A nanobody against an excisionase-family protein from Ruminococcus

Picture a phenylalanine in a helix near the end of a protein chain, with a short, glycine-containing loop close by. That is the landmark of our site on the target, a DNA binding domain-containing protein of the excisionase family from Ruminococcus. Our binder is a nanobody of 112 residues. All the structures and outcomes you will meet are model predictions, and none has been tested by experiment.

Here is the target: MLTREQKETMLNQILELMTAIAYDEPVENAPAPTEKKTEKVKMLTVKECTELIEGLSEHTVRMLVAQNKIKYIRTGEGVRGKILVNKADLLNYFQN

And here is the starting binder: EVQLVESGGGLVQAGGSLRLSCVASGITLSNKESAWYRQPPGNERDWVATIFFKKTLYADSVKGRFTVSRDNAKNTLYLQMNSLEPEDTATYYCWDNKHKIWGQGTLVTVSS

We number sequentially along each chain, without an antibody numbering scheme. The target offers a loop from I53 to S57, a helix carrying H59, T60, M63, L64 and Q67, and another carrying Y93 and F94. The binder meets them through its CDR loops and framework residue W47. Each step modifies the best design so far and is compared with it.

We begin with E33H+F52Y. The binder's E33, in CDR1, hydrogen-bonds to the target's T60 and to both side chain and backbone of S57. Its F52, in CDR2, rests against the target's I53, G55, L56 and F94. Applied to this binder, the pair is predicted to be severely detrimental to binding. No reliable complex emerges, and we keep the starting design. Losing the carboxylate could be responsible, as could adding a hydroxyl in a largely nonpolar spot.

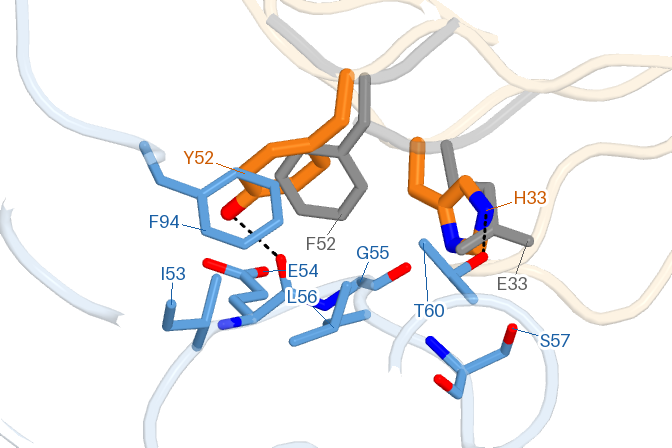
F52Y and E33H near the target's G55, S57, T60 and F94, with old side chains gray, new ones orange and target residues blue. The close-ups each come from a single predicted structure, whose polar contacts are dashed; some don't hold up in repeat predictions, and the text doesn't count them.

Next comes E33N+K54Q+L57N+N97L. Besides E33, this changes the binder's K54, which has no steady partner, L57, which lies against the target's M63 and L64, and N97 in CDR3, which touches the target's S57 and hydrogen-bonds to the backbone of G55. With these applied, predicted binding is greatly reduced. The binder has no dependable placement, and we drop the set. It plausibly mismatches the surface twice, putting an amide against nonpolar residues and a leucine against a polar loop.

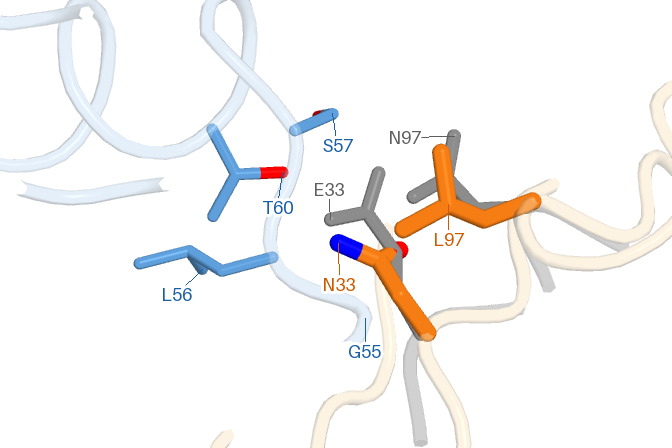
E33N and N97L, laid onto the earlier pose, near the target's G55, S57 and T60.

Now take K55G+L57M, both in CDR2. The binder's K55 lies along the target's Y93, F94 and N96, while L57 covers M63 and L64. Modelled binding under this pair is badly impaired. Again no trustworthy complex forms, so neither stays. Glycine removes the long side chain that meets the aromatic rings and may loosen the loop, though methionine could share the blame.

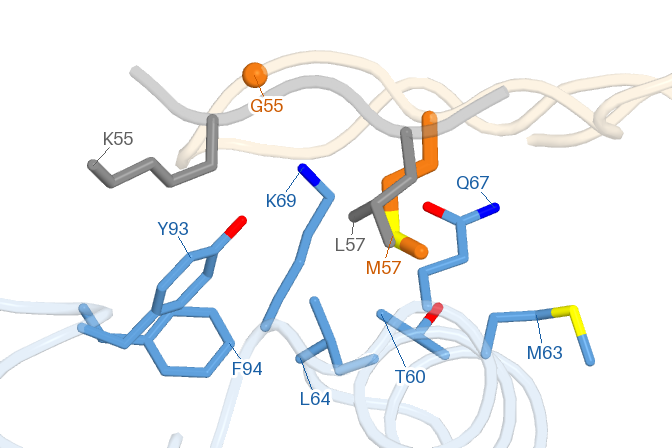
L57M and K55G near the target's M63, L64, Y93 and F94.

With F52R+N97L, we replace the binder's ring beside the target's L56 and F94, and the amide that bonds to G55. The predicted consequence is that binding worsens sharply. The arrangement becomes uncertain, and we discard the pair. A charge may be hard to accommodate in that nonpolar patch, but N97L has now appeared in two such outcomes.

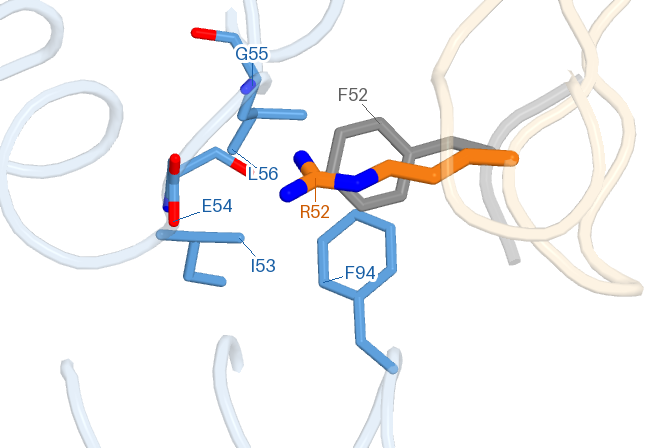
F52R, laid onto the earlier pose, near the target's I53, L56 and F94.

Consider T50S+L57V. The binder's T50, in CDR2, only grazes the target's T60, and L57 sits on M63 and L64. This pair is expected to weaken binding, and we leave it behind. Serine still grazes T60, but valine merely brushes the target's T60, M63, Q67 and K69. It is probably too short to pack against the helix as leucine does.

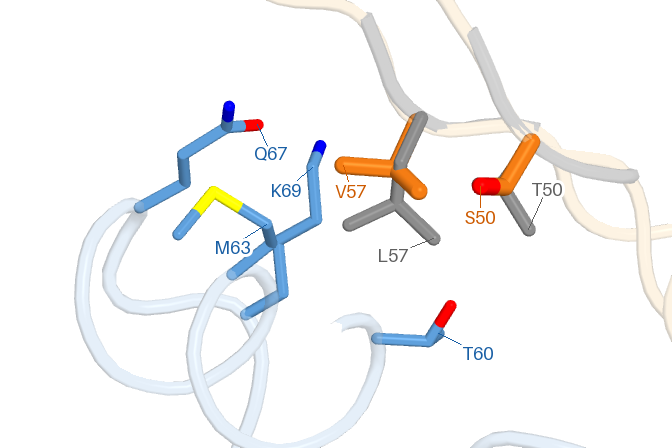
L57V and T50S near the target's T60, M63, Q67 and K69, with the old binder laid onto the new pose.

We turn to K32R+E33Y+L57Y+Y58S. The binder's K32 touches the target's E54 and G55 and bonds to the E54 backbone, and Y58 bonds through its own backbone to the target's Q67. E33 and L57 have the partners we already know. The predicted binding outlook is strongly negative. No convincing complex appears, and we keep none of these. The new tyrosines may crowd the interface, but four substitutions leave the cause open.

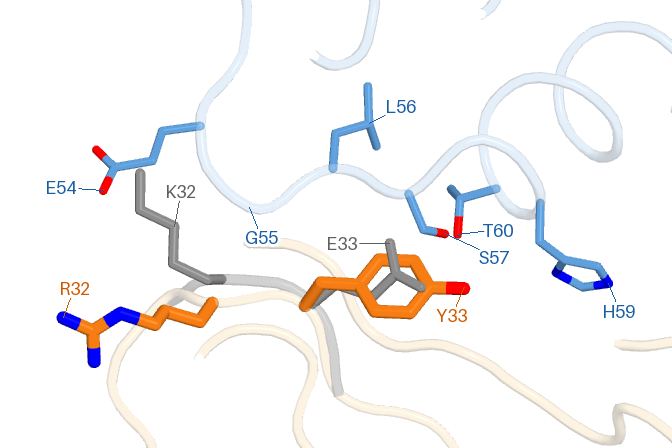
E33Y and K32R, laid onto the earlier pose, near the target's E54, S57 and T60.

In T50A+N97R, the binder gives up the threonine that skims the target's T60 and the asparagine bonded to G55. Applied to this binder, the pair is predicted to be roughly neutral for binding, so the starting design stays. Alanine still skims T60, and arginine lies against G55 and S57 without the hydrogen bond. Meanwhile, the binder's E33 gains a backbone bond to G55 and packing on T60, and L57 reaches the target's Q67. These gains may offset the loss.

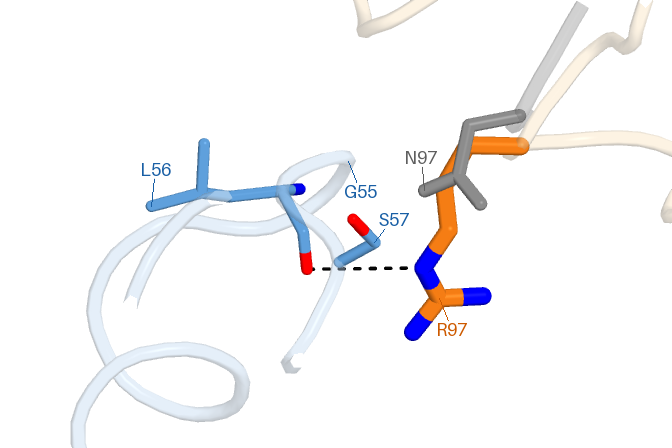
N97R near the target's G55, L56 and S57.

Then we have E33L+L57Y, replacing the binder's partner for the target's S57 and T60 and its partner for M63 and L64. With these applied, modelled binding is drastically reduced. There is no credible docking arrangement, and the pair goes. Leucine cannot make the side-chain hydrogen bonds of glutamate, and tyrosine may be too bulky for the helix face.

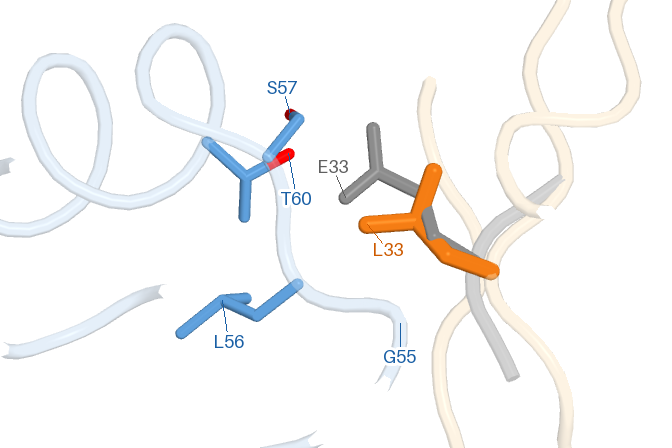
E33L, laid onto the earlier pose, near the target's S57 and T60.

Let us look at F53R+K54H, in CDR2. The binder's F53 makes only glancing contact with the target's F94, and K54 has no lasting contact. Predicted binding under this pair is improved, and it becomes the best design so far. Arginine now packs against F94, histidine has no steady partner, and the binder's K32 stops packing on the target's E54. Arginine's flat, charged tip can suit an aromatic ring, which may help, though we cannot separate the two substitutions.

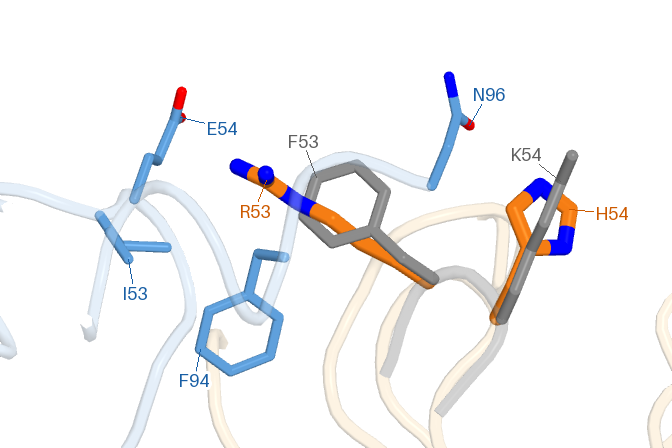
F53R and K54H near the target's I53, E54, F94 and N96.

On that new background comes E33D+N97S, shortening the binder's side chains that bond to the target's S57 and T60 and to G55. The computed consequence is that binding worsens, so both are set aside. Yet aspartate keeps the bonds to S57 and T60 and adds a backbone bond to G55, while serine bonds to S57 instead of G55. The binder's Y37 and W47 also gain contacts, with the target's H59 and Q67 respectively. The contacts do not explain this decline.

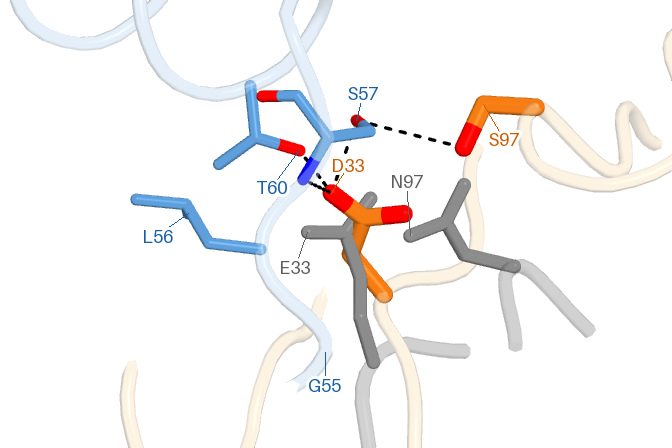
E33D and N97S near the target's G55, S57 and T60.

Next is L29I+S30K+F52L+R53M. The binder's L29 and S30, in CDR1, have no regular contact with the target. F52 spans the target's I53, G55, L56 and F94, and R53 leans on F94. This set is expected to leave binding about as it is, and we do not adopt it. The CDR1 replacements find no steady partners, leucine keeps L56 and F94, and methionine keeps F94. Apparently a smaller nonpolar residue can serve at 52, and a charge at 53 is not essential in this combination.

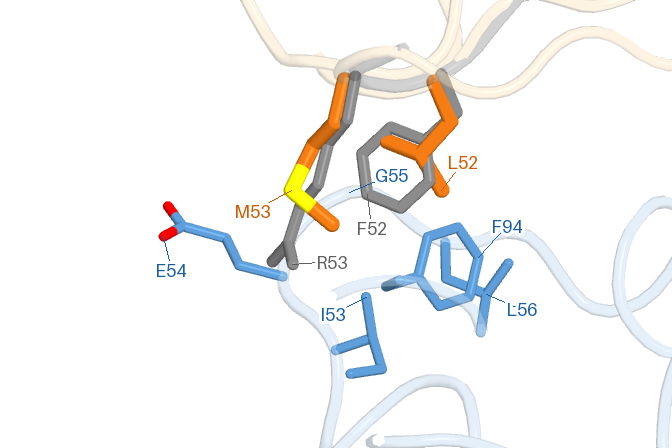
F52L and R53M near the target's I53, L56 and F94.

Now S30K+L57I. The binder's S30 has no steady partner, and L57, in the current model, touches the target's L64 and K69. The predicted binding outlook is positive, and we carry both forward. Lysine makes no lasting contact, and isoleucine packs on L64 alone, so the contacts offer no clear explanation. Isoleucine keeps leucine's size and nonpolar character, and its branching might suit the local backbone, but lysine may contribute too.

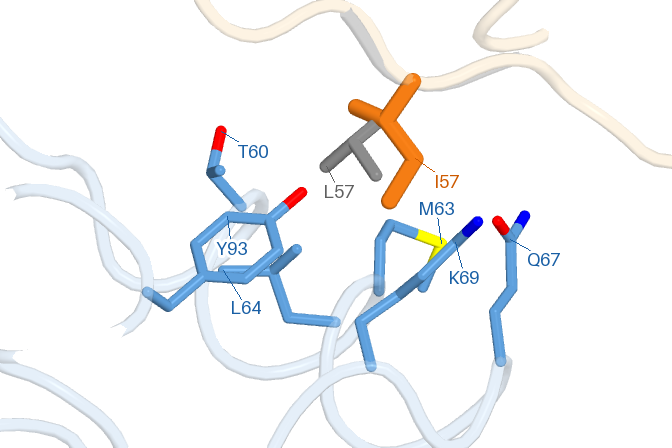
L57I near the target's M63, L64, Q67 and K69.

We move to S34M+K55R+N97H+K98A. The binder's S34 and K98 lack steady target contacts. K55 lies on the target's Y93 and F94 and here bonds to the Y93 backbone, while N97 bonds to G55 and touches S57. Applied to this binder, the set is predicted to be beneficial for binding, and all four join the best design so far. Arginine preserves lysine's contacts, histidine keeps S57 but loses the G55 bond, and methionine and alanine find no steady partners. No new contact accounts for the gain, and no single substitution can claim it.

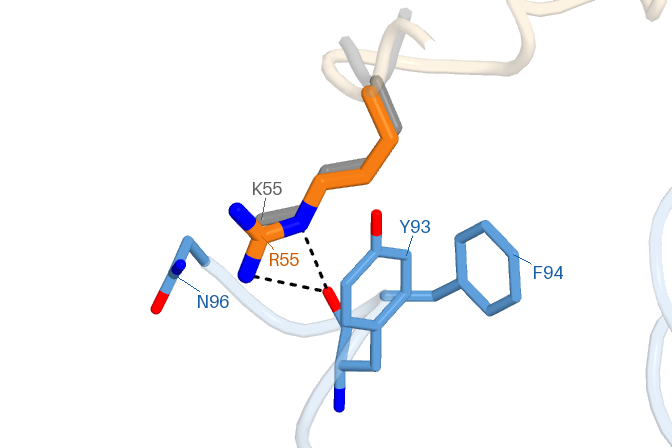
K55R near the target's Y93, F94 and N96.

Take T50Y+I57Y. The binder's T50 just reaches the target's T60, and I57 now sits against M63, L64 and Q67. With these applied, predicted binding is heavily reduced. No reliable complex remains, and we discard both. Two large rings probably crowd the helix, in keeping with the other designs carrying tyrosine at 57.

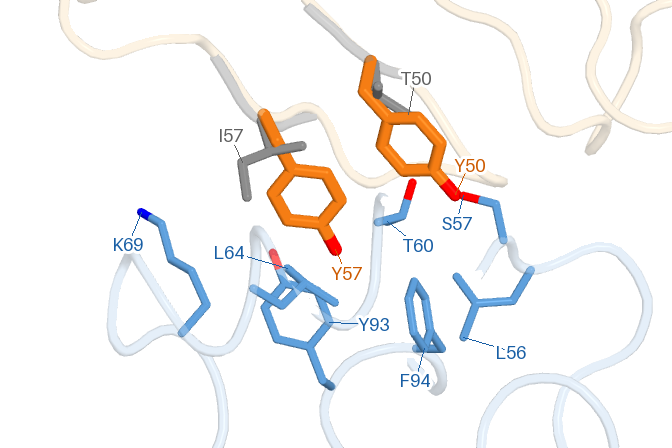
I57Y and T50Y, laid onto the earlier pose, near the target's T60, L64, Y93 and F94.

With T50W+Y58W, we change the binder's light contact with the target's T60 and the residue whose backbone bonds to Q67. Modelled binding under this pair is greatly impaired, so it is not kept. W50 does pack on the target's H59 and M63 and bond to T60, and the binder's R53 gains a bond to the target's E54 backbone. But W58 only brushes Q67, the binder's K63 loses its bond to Q67, W47 leaves H59, and H97 shifts from S57 to H59. The added bulk seems to win contacts by displacing established ones.

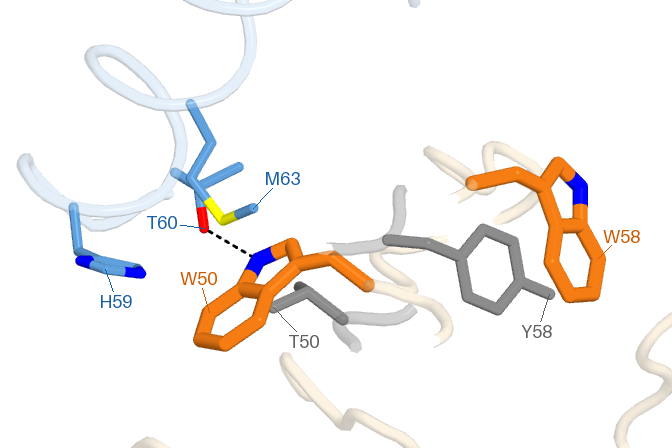
T50W and Y58W near the target's H59, T60 and M63.

Consider R53P+H97F. In the current model, the binder's R53 only skims the target's I53, E54 and F94, and H97 rests on S57. The predicted consequence is that binding worsens greatly. The binder has no dependable position, and we drop the pair. Proline may distort CDR2, and phenylalanine, like leucine earlier, offers nothing polar to the target's loop.

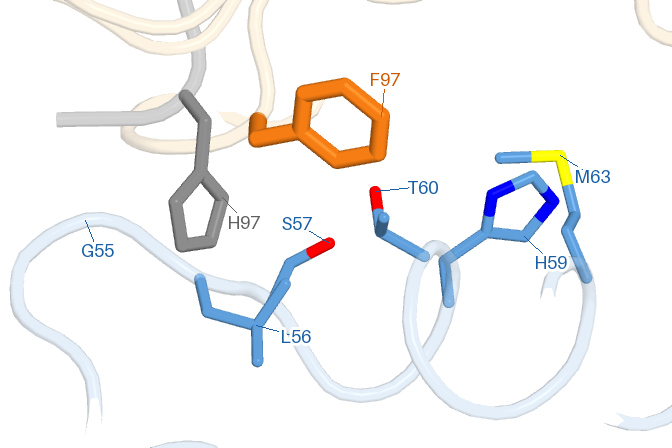
H97F near the target's G55, S57, H59 and T60.

Then comes H54K+R55K, restoring two original lysines. The binder's H54 now touches the target's F94, while R55 packs on Y93 and F94 and bonds to the Y93 backbone. This pair is expected to leave binding essentially unchanged, and we retain H54 and R55. K54 touches the target's N96 instead, and K55 preserves arginine's contacts. Either long, basic side chain appears to suit position 55.

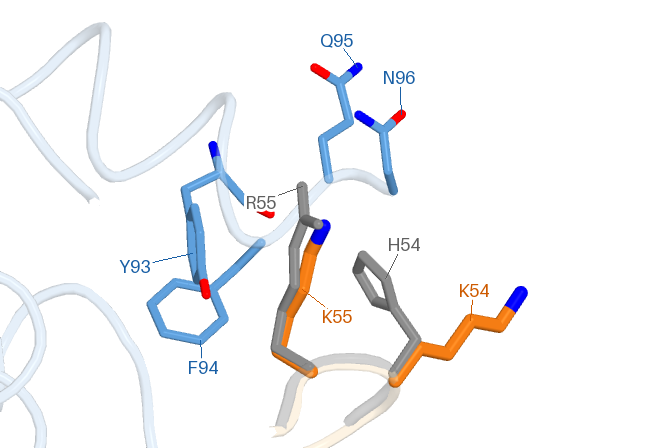
R55K and H54K near the target's Y93, F94 and N96.

We come to T50S+I57T. The binder's T50 grazes the target's T60, and I57 covers M63, L64 and Q67. The predicted binding outlook is negative, and neither is kept. Serine still grazes T60, but threonine scarcely reaches L64 and Q67, and the binder's K63 loses its bond to Q67. As with valine, a shorter residue at 57 probably packs too loosely, although both designs also carry T50S.

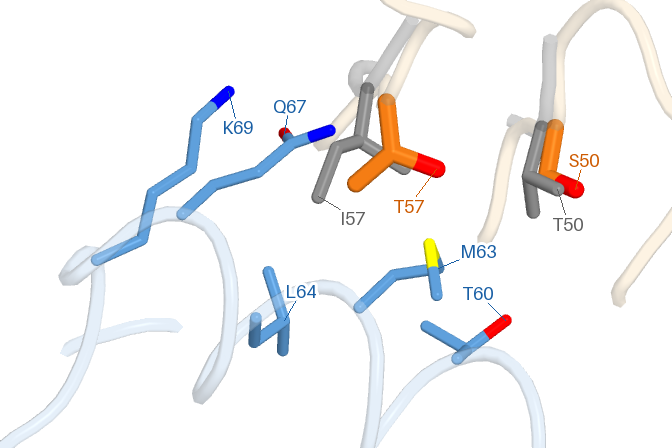
I57T and T50S near the target's T60, M63, L64 and Q67.

The best design overall therefore carries S30K+S34M+F53R+K54H+K55R+L57I+N97H+K98A. Its modelled interface is confident, and its predicted binding is far better than at the start.

Here is its sequence: EVQLVESGGGLVQAGGSLRLSCVASGITLKNKEMAWYRQPPGNERDWVATIFRHRTIYADSVKGRFTVSRDNAKNTLYLQMNSLEPEDTATYYCWDHAHKIWGQGTLVTVSS

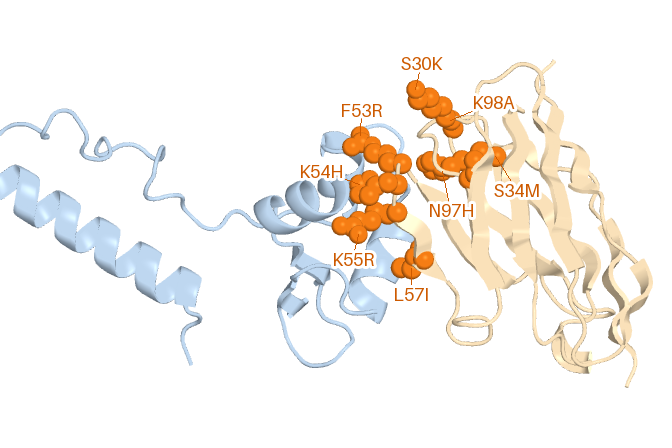
The final complex, with the target pale blue, the binder pale orange and side chains that differ from the start as orange spheres.

So what does this target want? Bearing in mind that substitutions always come in groups, the predictions favor glutamate at binder position 33, hydrogen-bonding to the target's S57 and T60. They favor phenylalanine, or perhaps leucine, at 52 against the target's L56 and F94, and arginine or lysine at 55 along Y93 and F94. Against the helix bearing M63 and L64, they favor isoleucine or leucine at binder position 57. The binder's W47 covers H59 and M63, and its K63 and the backbone of Y58 bond to Q67.

Around that core, the predictions favor a small residue at binder position 50 and a polar one, such as histidine, at 97, with more freedom at 53 and 54. They argue against losing the acid at 33, placing tyrosine or arginine at 52, putting glycine or proline at 55 or 53 respectively, shortening 57 or making it aromatic, and using large rings at 50 or nonpolar side chains at 97.